# Shaping a nanobody against a DUF371 sheet

A tyrosine stands out among the aliphatic side chains on one β-sheet face of a DUF371 domain-containing protein from Thermoprotei, the target of this nanobody. Nothing was tested at the bench: all structures and effects on binding were computed.

Target sequence, possibly one domain of the protein: MEHIIAKGHANIKATHPSTFEVTKENWLTPQGDCIIGISASKSPKQFSKEFKNIAKREDAVILAILLSNGAFDYIIGKGSEKLTFKDNTRMVFRKSSYISNNTVMIKANKAARDISRKLIDKLKKGRILHILLIAISV

Starting nanobody: QVQLVEYGGGSVQAGGYLRLSCVASGSISRFLLMGWYRQAPGKERELVASIIINGTTIYADSVKGRFTISRDNAKNTVYLQMNSLKPEDTAVYYCAAIPLANLGNMYWGQGTQVTVSS

The two are predicted to dock like this:
């Protein structure tokens, strides 16, 4: 399991139809409509070997739990043998099967626009975002 | 393929306690999550508490510190200990689960009534 802590930001829109992202960068412009958290405590490169090994399995299921100030959401998707976890800045959750060095979940059931608006409203107020990532081999 | 049955609902006075249980049966598999939702008349169904396959628990703010979720994996049972009950806790309580074998569907119980009188 990975536990990532990030911050909300007033410029969060969370309107992107196919992805959502969390970044270690400490800034966000309104054009960043996939970003739901900034100043993340970890990048994909910093994830544990245990999590990466399970997430890289062909049959891996990945659960992302988003928590902020009592609001929450669940995002479910897949791992892949093609995941690299090489990016040192951004983690990207994708509805598609596209993989780059920042991809941490494919075939997600939710993108930024699908995340609970109660949760997004907390993040727009600058509340802390907790992200729990759980990889399961089926 | 999964059936969920809730037990332990009833009527209590404010400040009382109840313990709900939910037993899973049918095509048994590991569950990604199990949890409790509630719905009062004229309101949307809301999460009360969830327990995740790795043991992580999540609580609604309105019940934090009063309610405790737990599970017994050997019995495929999840529990909700409800302490310091308030009239606002009056609702039908539903068990819910997502089995690893069927990630596209959340399965629901039929619900159990909890009534808290002042």
């Amino acid at each position: 399991m990975e536990h990532i802590i990030a911050k909300g930001h007033a410029n969060i829109k969370a309107t992107h139809p196919s992805t959502f992202e969390v970044t270690k960068e400490n800034w966000l412009t309104p054009q960043g409509d996939c970003i739901i958290g900034i100043s993340a405590s970890k990048s994909p490169k910093q994830f544990s070997k245990e999590f990466k090994n399970i997430a890289k399995r062909e049959d891996a299921v990945i659960l992302a739990i988003l928590l902020s100030n009592g609001a929450f959401d669940y995002i479910i998707g897949k791992g892949s043998e093609k995941l690299t976890f090489k990016d040192n800045t951004r983690m990207v959750f994708r509805k598609s099967s596209y993989i780059s060095n920042n991809t941490v979940m494919i075939k997600a059931n939710k993108a930024a626009r699908d995340i609970s608006r109660k949760l997004i409203d907390k993040l727009k107020k600058g509340r802390i975002l907790h992200i729990l990532l759980i990889a399961i081999s089926v | 393929q999964v059936q969920l049955v809730e037990y332990g609902g009833g009527s209590v006075q404010a400040g009382g306690y109840l313990r709900l249980s939910c037993v899973a049966s049918g095509s048994i598999s590991r569950f990604l999550l199990m949890g409790w939702y509630r719905q009062a008349p004229g309101k949307e169904r809301e999460l009360v508490a969830s327990i995740i396959i790795n043991g992580t628990t999540i609580y609604a703010d309105s019940v934090k510190g009063r309610f405790t979720i737990s599970r017994d994996n050997a019995k495929n049972t999840v529990y909700l200990q409800m302490n310091s009950l308030k009239p606002e806790d009056t609702a039908v309580y539903y068990c819910a689960a997502i089995p690893l074998a069927n990630l596209g569907n959340m399965y629901w119980g039929q619900g159990t009534q909890v009534t808290v009188s002042s």

Numbering runs sequentially along each chain rather than following an antibody scheme. Every change was made to the nanobody, on the best design so far, here called the current lead.

## I53→D

I53, in CDR2, lay against target I136. The predicted verdict on the aspartate variant was an impaired binder. It had no reliable pose, probably because a carboxylate is costly to bury against a hydrocarbon side chain.

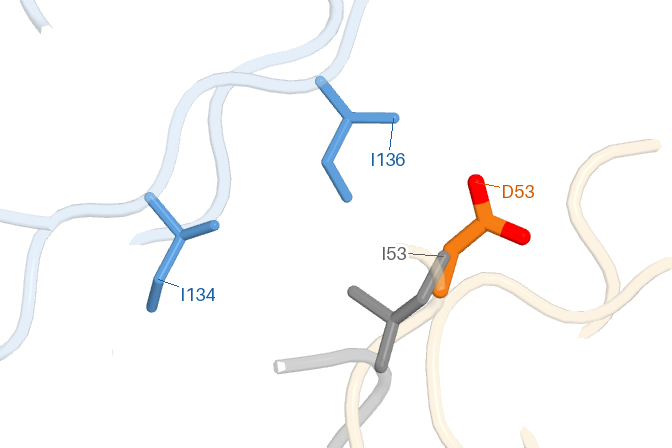
I53→D near target I134 and I136, with the old side chain gray, the new one orange and target residues blue. These views use one predicted model apiece and draw its polar contacts as dashes; a bond that most other predictions lack is treated as absent in the text.

## L33→M/N54→V/L103→W

L33 in CDR1 touched target Y74, N54 in CDR2 touched target I134, and L103 in CDR3 covered target V61 and I76. Together, the changes were predicted to destabilize binding. The complex could not be modelled with confidence, and no single change could be blamed.

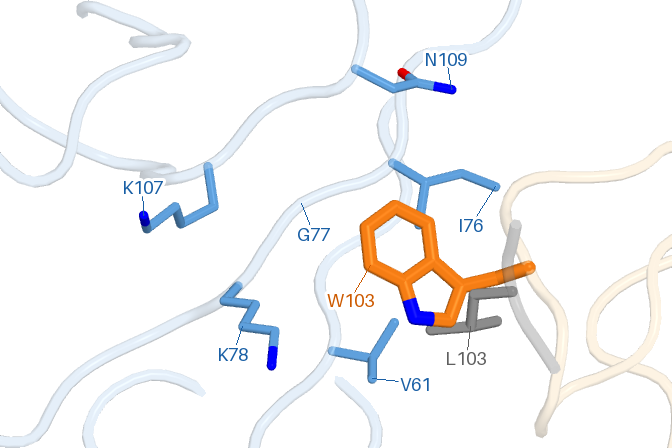
L103→W near target V61, I76, K78 and N109.

## R30→G/L32→F/I53→N

In CDR1, R30 grazed target I136, S137 and V138, while L32 rested on target L63 and I76; I53 met target I136. This design looked like a far worse binder than the current lead in the prediction. No dependable pose emerged. Crowding at 32 or polarity at 53 could have contributed, as could a looser loop.

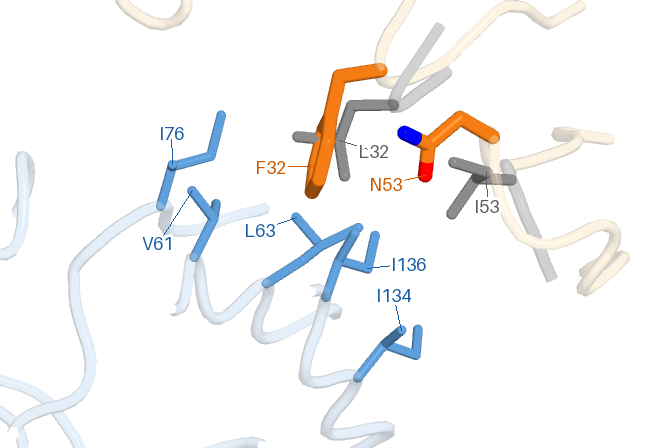
L32→F and I53→N near target L63, I76 and I136.

## L103→Y

L103 sat on target V61 and I76. The tyrosine variant was predicted to be an equivalent binder, and was not kept. Its ring lay along target I76, G77 and K78, and it hydrogen-bonded to the target K107 backbone. Framework Y37 gained a hydrogen bond to target Y74, and I58 in CDR2 reached target L132. Losing target V61, and N54's contact with target I134, may have cancelled these gains.

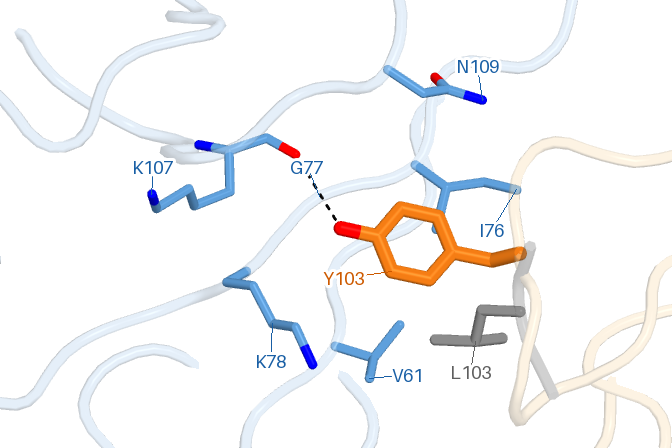
L103→Y near target V61, I76, K78 and K107.

## I52→L

I52, in CDR2, nestled against target L63 and I65. Leucine was computed to be destabilizing for binding. Its pose was uncertain, but since the two residues are isomers, shape probably mattered here as well as hydrophobicity.

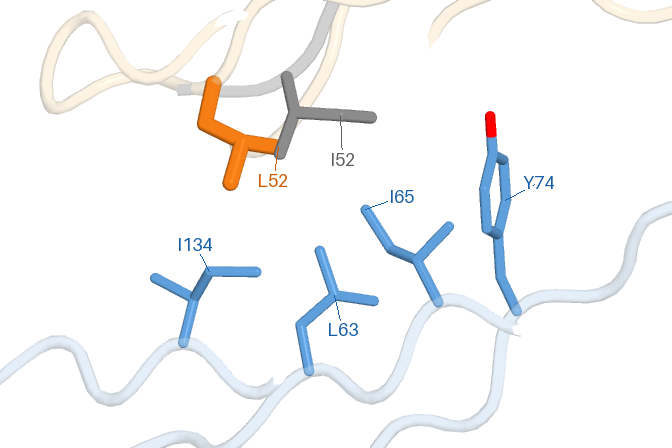
I52→L near target L63, I65 and I134.

## L33→V

L33 leaned on target Y74. The valine variant looked like a better binder in the model and became the current lead. V33 kept that contact, and I58 picked up target L132. A shorter side chain may have let the surfaces settle together more comfortably.

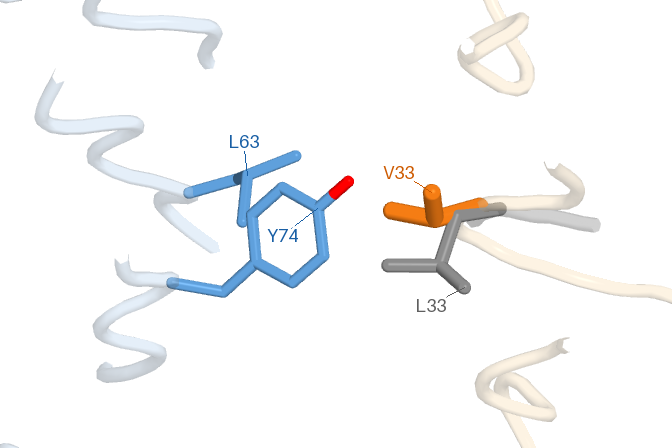
L33→V near target L63 and Y74.

## I53→G

I53 made its contact with target I136. With glycine there, the prediction was an impaired binder. G53 only brushed I136, and although L32 reached that residue and Y37 met target Y74, I52 left target L63 and I58 left target I65. The side chain at 53 apparently helped seat all of CDR2.

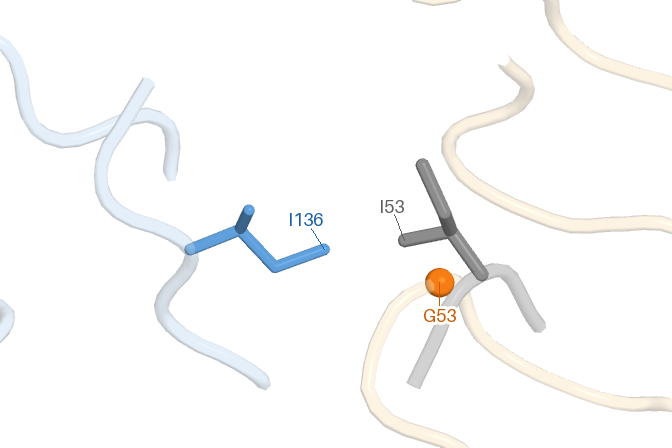
I53→G beside target I136.

## N54→D

In the current lead, N54 only skimmed target I134. Aspartate was predicted to weaken binding. D54 stayed just as peripheral, while I52 lost its hold on I134. With size almost unchanged, a charge beside the hydrophobic patch was the likely cost.

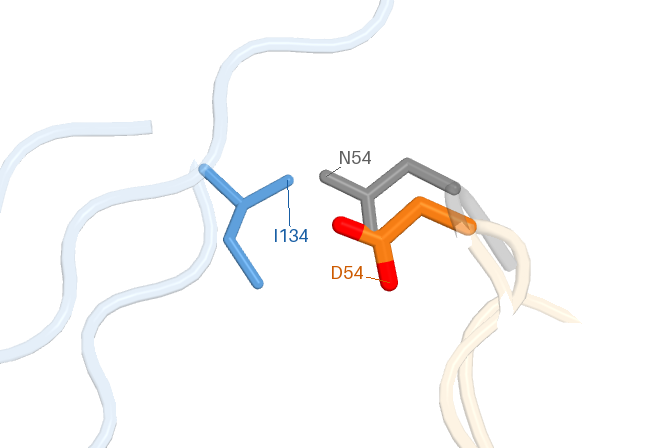
N54→D beside target I134.

## L103→W

L103 still covered target V61 and I76. The tryptophan variant looked like a far better binder in the prediction and became the current lead. W103 kept both partners, extended over target G77 and K78, and made a backbone hydrogen bond with target N109. In the framework, Y37 now touched target Y74 and E46 touched target G70.

The broad indole seemed to achieve what tyrosine had not, adding surface without giving up target V61. Its earlier showing, alongside M33 and V54, had been a poor guide to its worth.

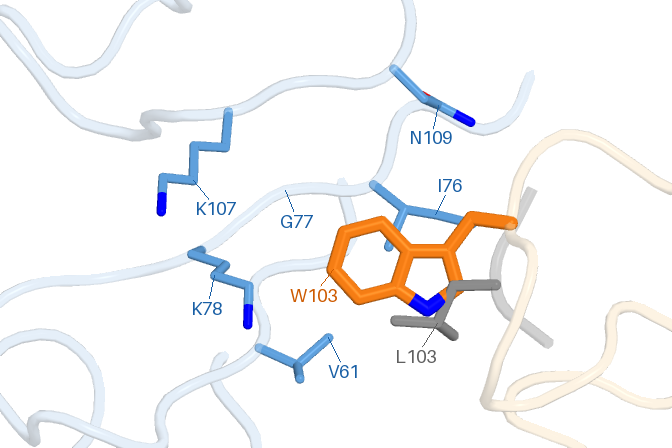
L103→W near target V61, I76, G77, K78 and N109.

## L32→H

L32 now lay on target V61 and I76. The predicted verdict on histidine was a severely impaired binder. No convincing pose was found; a polar ring was probably a poor match for these aliphatic partners.

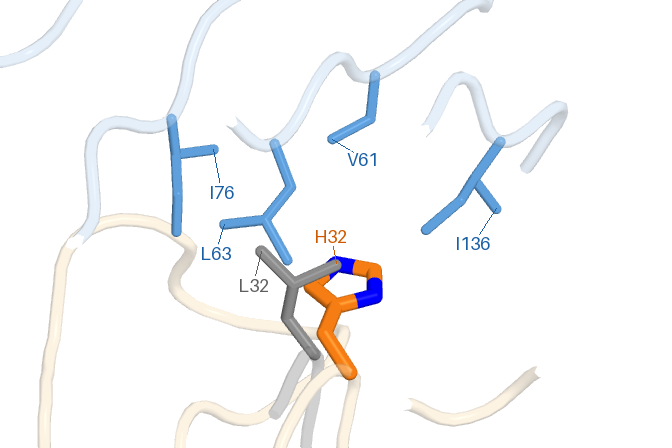
L32→H near target V61, L63 and I76.

## V33→L

V33 touched target L63 and Y74. Restoring leucine was computed to be strongly destabilizing for binding. L33 retained only Y74, E46 left target G70, and W103 lost its backbone hydrogen bond with target N109. Such distant losses suggested that extra bulk here shifted the whole nanobody, consistent with the earlier preference for valine.

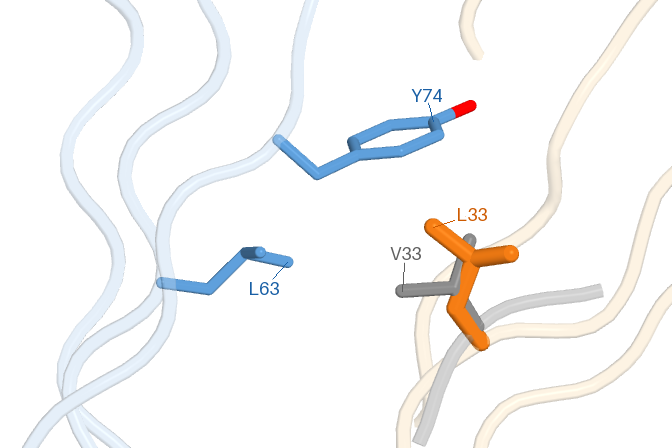
V33→L near target L63 and Y74.

## I52→T

I52 bridged target L63 and I134. In the model, the threonine variant looked like a far worse binder than the current lead. T52 touched target I134 and I136 but not L63. L32 gained target I136 and T56 gained target I134, yet V33 came away from target L63 and Y74, and E46 from target G70. Threonine kept the β-branch but was smaller and polar, so this position seemed to need isoleucine's nonpolar reach as well as its shape.

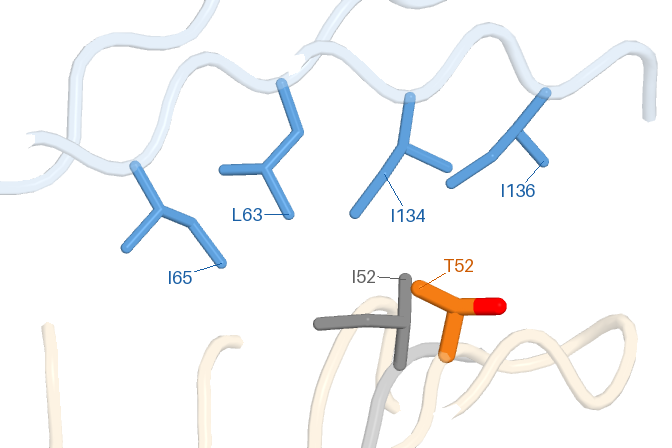
I52→T near target L63, I134 and I136.

## I98→V

I98, in CDR3, spanned target Y74 and I76. Valine was predicted to give a much poorer binder. V98 reached only Y74, and Y37 lost its packing against that ring. The missing methyl group probably left a gap in the middle of the interface.

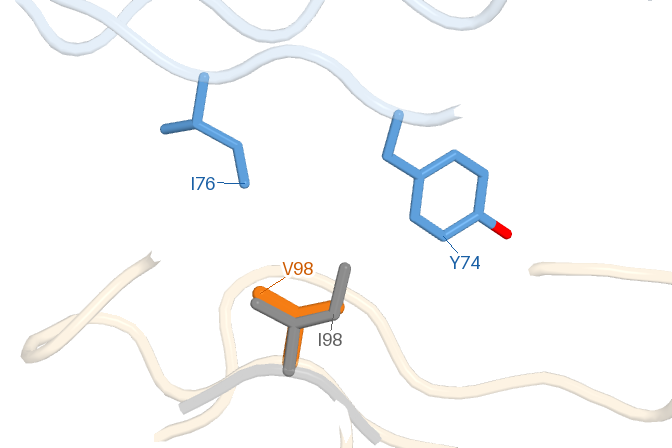
I98→V near target Y74 and I76.

## N54→L

N54 rested against target I136 in the current lead. Leucine was predicted to destabilize binding sharply. No trustworthy pose was obtained, and the contacts did not explain why a nonpolar residue fared badly here. Asparagine may have supported the CDR2 turn, a role that would also fit the poor result with aspartate if neutrality mattered too.

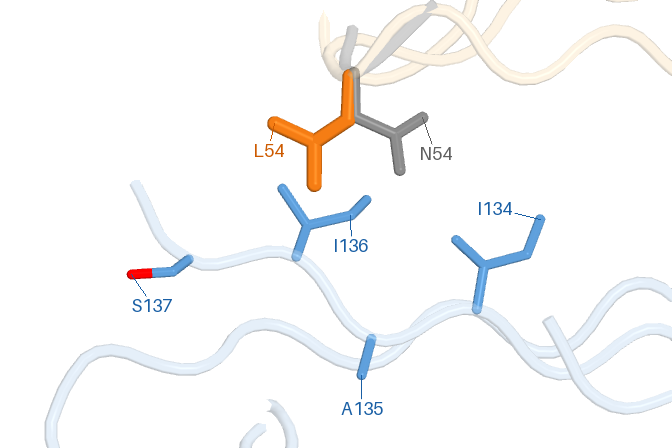
N54→L laid onto the earlier design's pose, near target I134 and I136.

## S50→T

S50, at the start of CDR2, hydrogen-bonded to target Y74. The threonine variant looked like a better binder in the prediction and became the current lead. The bond persisted and no new contact accounted for the gain, though the added methyl may have steadied the hydroxyl.

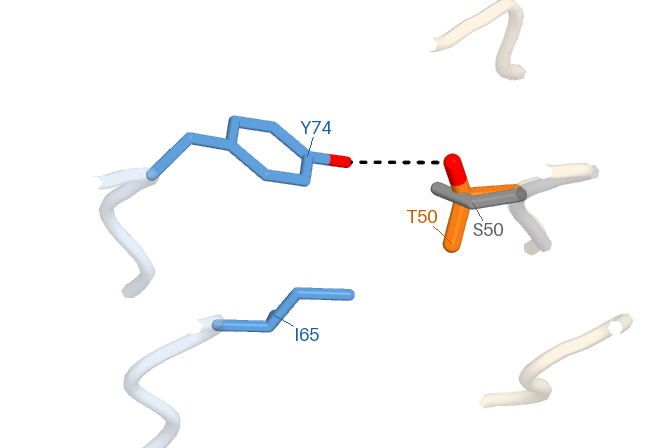
S50→T near target I65 and Y74.

## I28→L/I53→L/G104→N

I28 in CDR1 had no lasting contact with the target, I53 lay on target I136, and G104 in CDR3 grazed target N109. The predicted verdict was an improved binder, and all three changes were carried forward. L28 stayed clear of the target, L53 kept I136, and N104 hydrogen-bonded to N109. I52 gained packing on target I134, while W103 gave up target G77. The new hydrogen bond was a plausible contributor, but no change was tested alone.

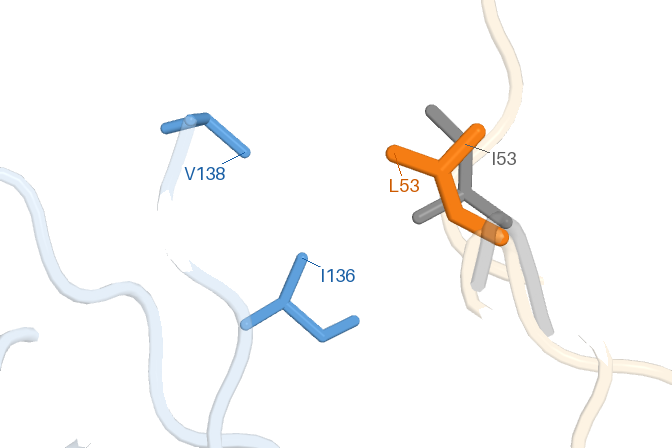
I53→L near target I136 and V138.

## L53→Y

L53 sat against target I136. Tyrosine was computed to be strongly destabilizing for binding. The pose was unreliable, but the ring was probably too large. Together with the aspartate and glycine results, this pointed to a medium-sized aliphatic side chain.

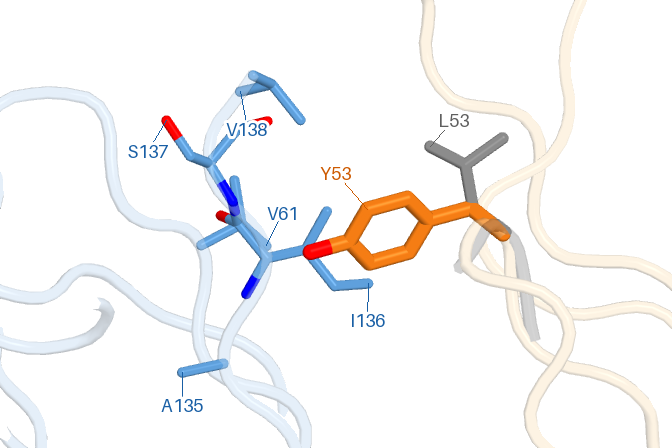
L53→Y laid onto the earlier design's pose, near target V61, I136 and V138.

## What the predictions favor on this target

The best design carried I28→L/L33→V/S50→T/I53→L/L103→W/G104→N. It had a confidently modelled interface and was predicted to bind far better than the starting nanobody.

Final nanobody: QVQLVEYGGGSVQAGGYLRLSCVASGSLSRFLVMGWYRQAPGKERELVATIILNGTTIYADSVKGRFTISRDNAKNTVYLQMNSLKPEDTAVYYCAAIPLANWNNMYWGQGTQVTVSS

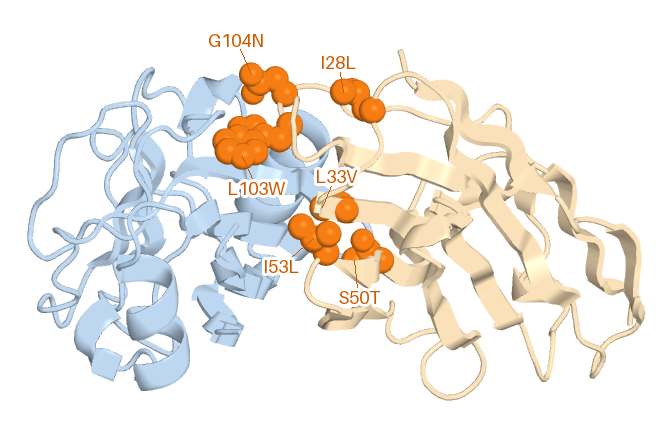
The final complex, with the target pale blue, the nanobody pale orange and side chains that differ from the start as orange spheres.

The predictions favored closely fitted aliphatic side chains across the sheet: the nanobody's L32 on target V61 and I76, V33 on target L63 and Y74, I52 on target L63 and I134, and I98 on target Y74 and I76. Position 53 suited isoleucine or leucine against target I136, with asparagine retained at 54.

Target Y74 was best served by hydrophobic packing plus hydroxyl partners, supplied by the nanobody's T50 and Y37. The clearest room for a large ring was at 103, where tryptophan reached from target V61 to K78 and N109, with N104 offering a polar partner beside it. L47, I58 and L100 covered target F72, L132 and V138 respectively, but were never varied.

The predictions argued against charge at 53 or 54, polar replacements at 32 or 52, extra bulk at 33 or 53, and trimming 53 or 98. Hydrophobicity alone was not enough: leucine at either 52 or 54 lowered predicted binding.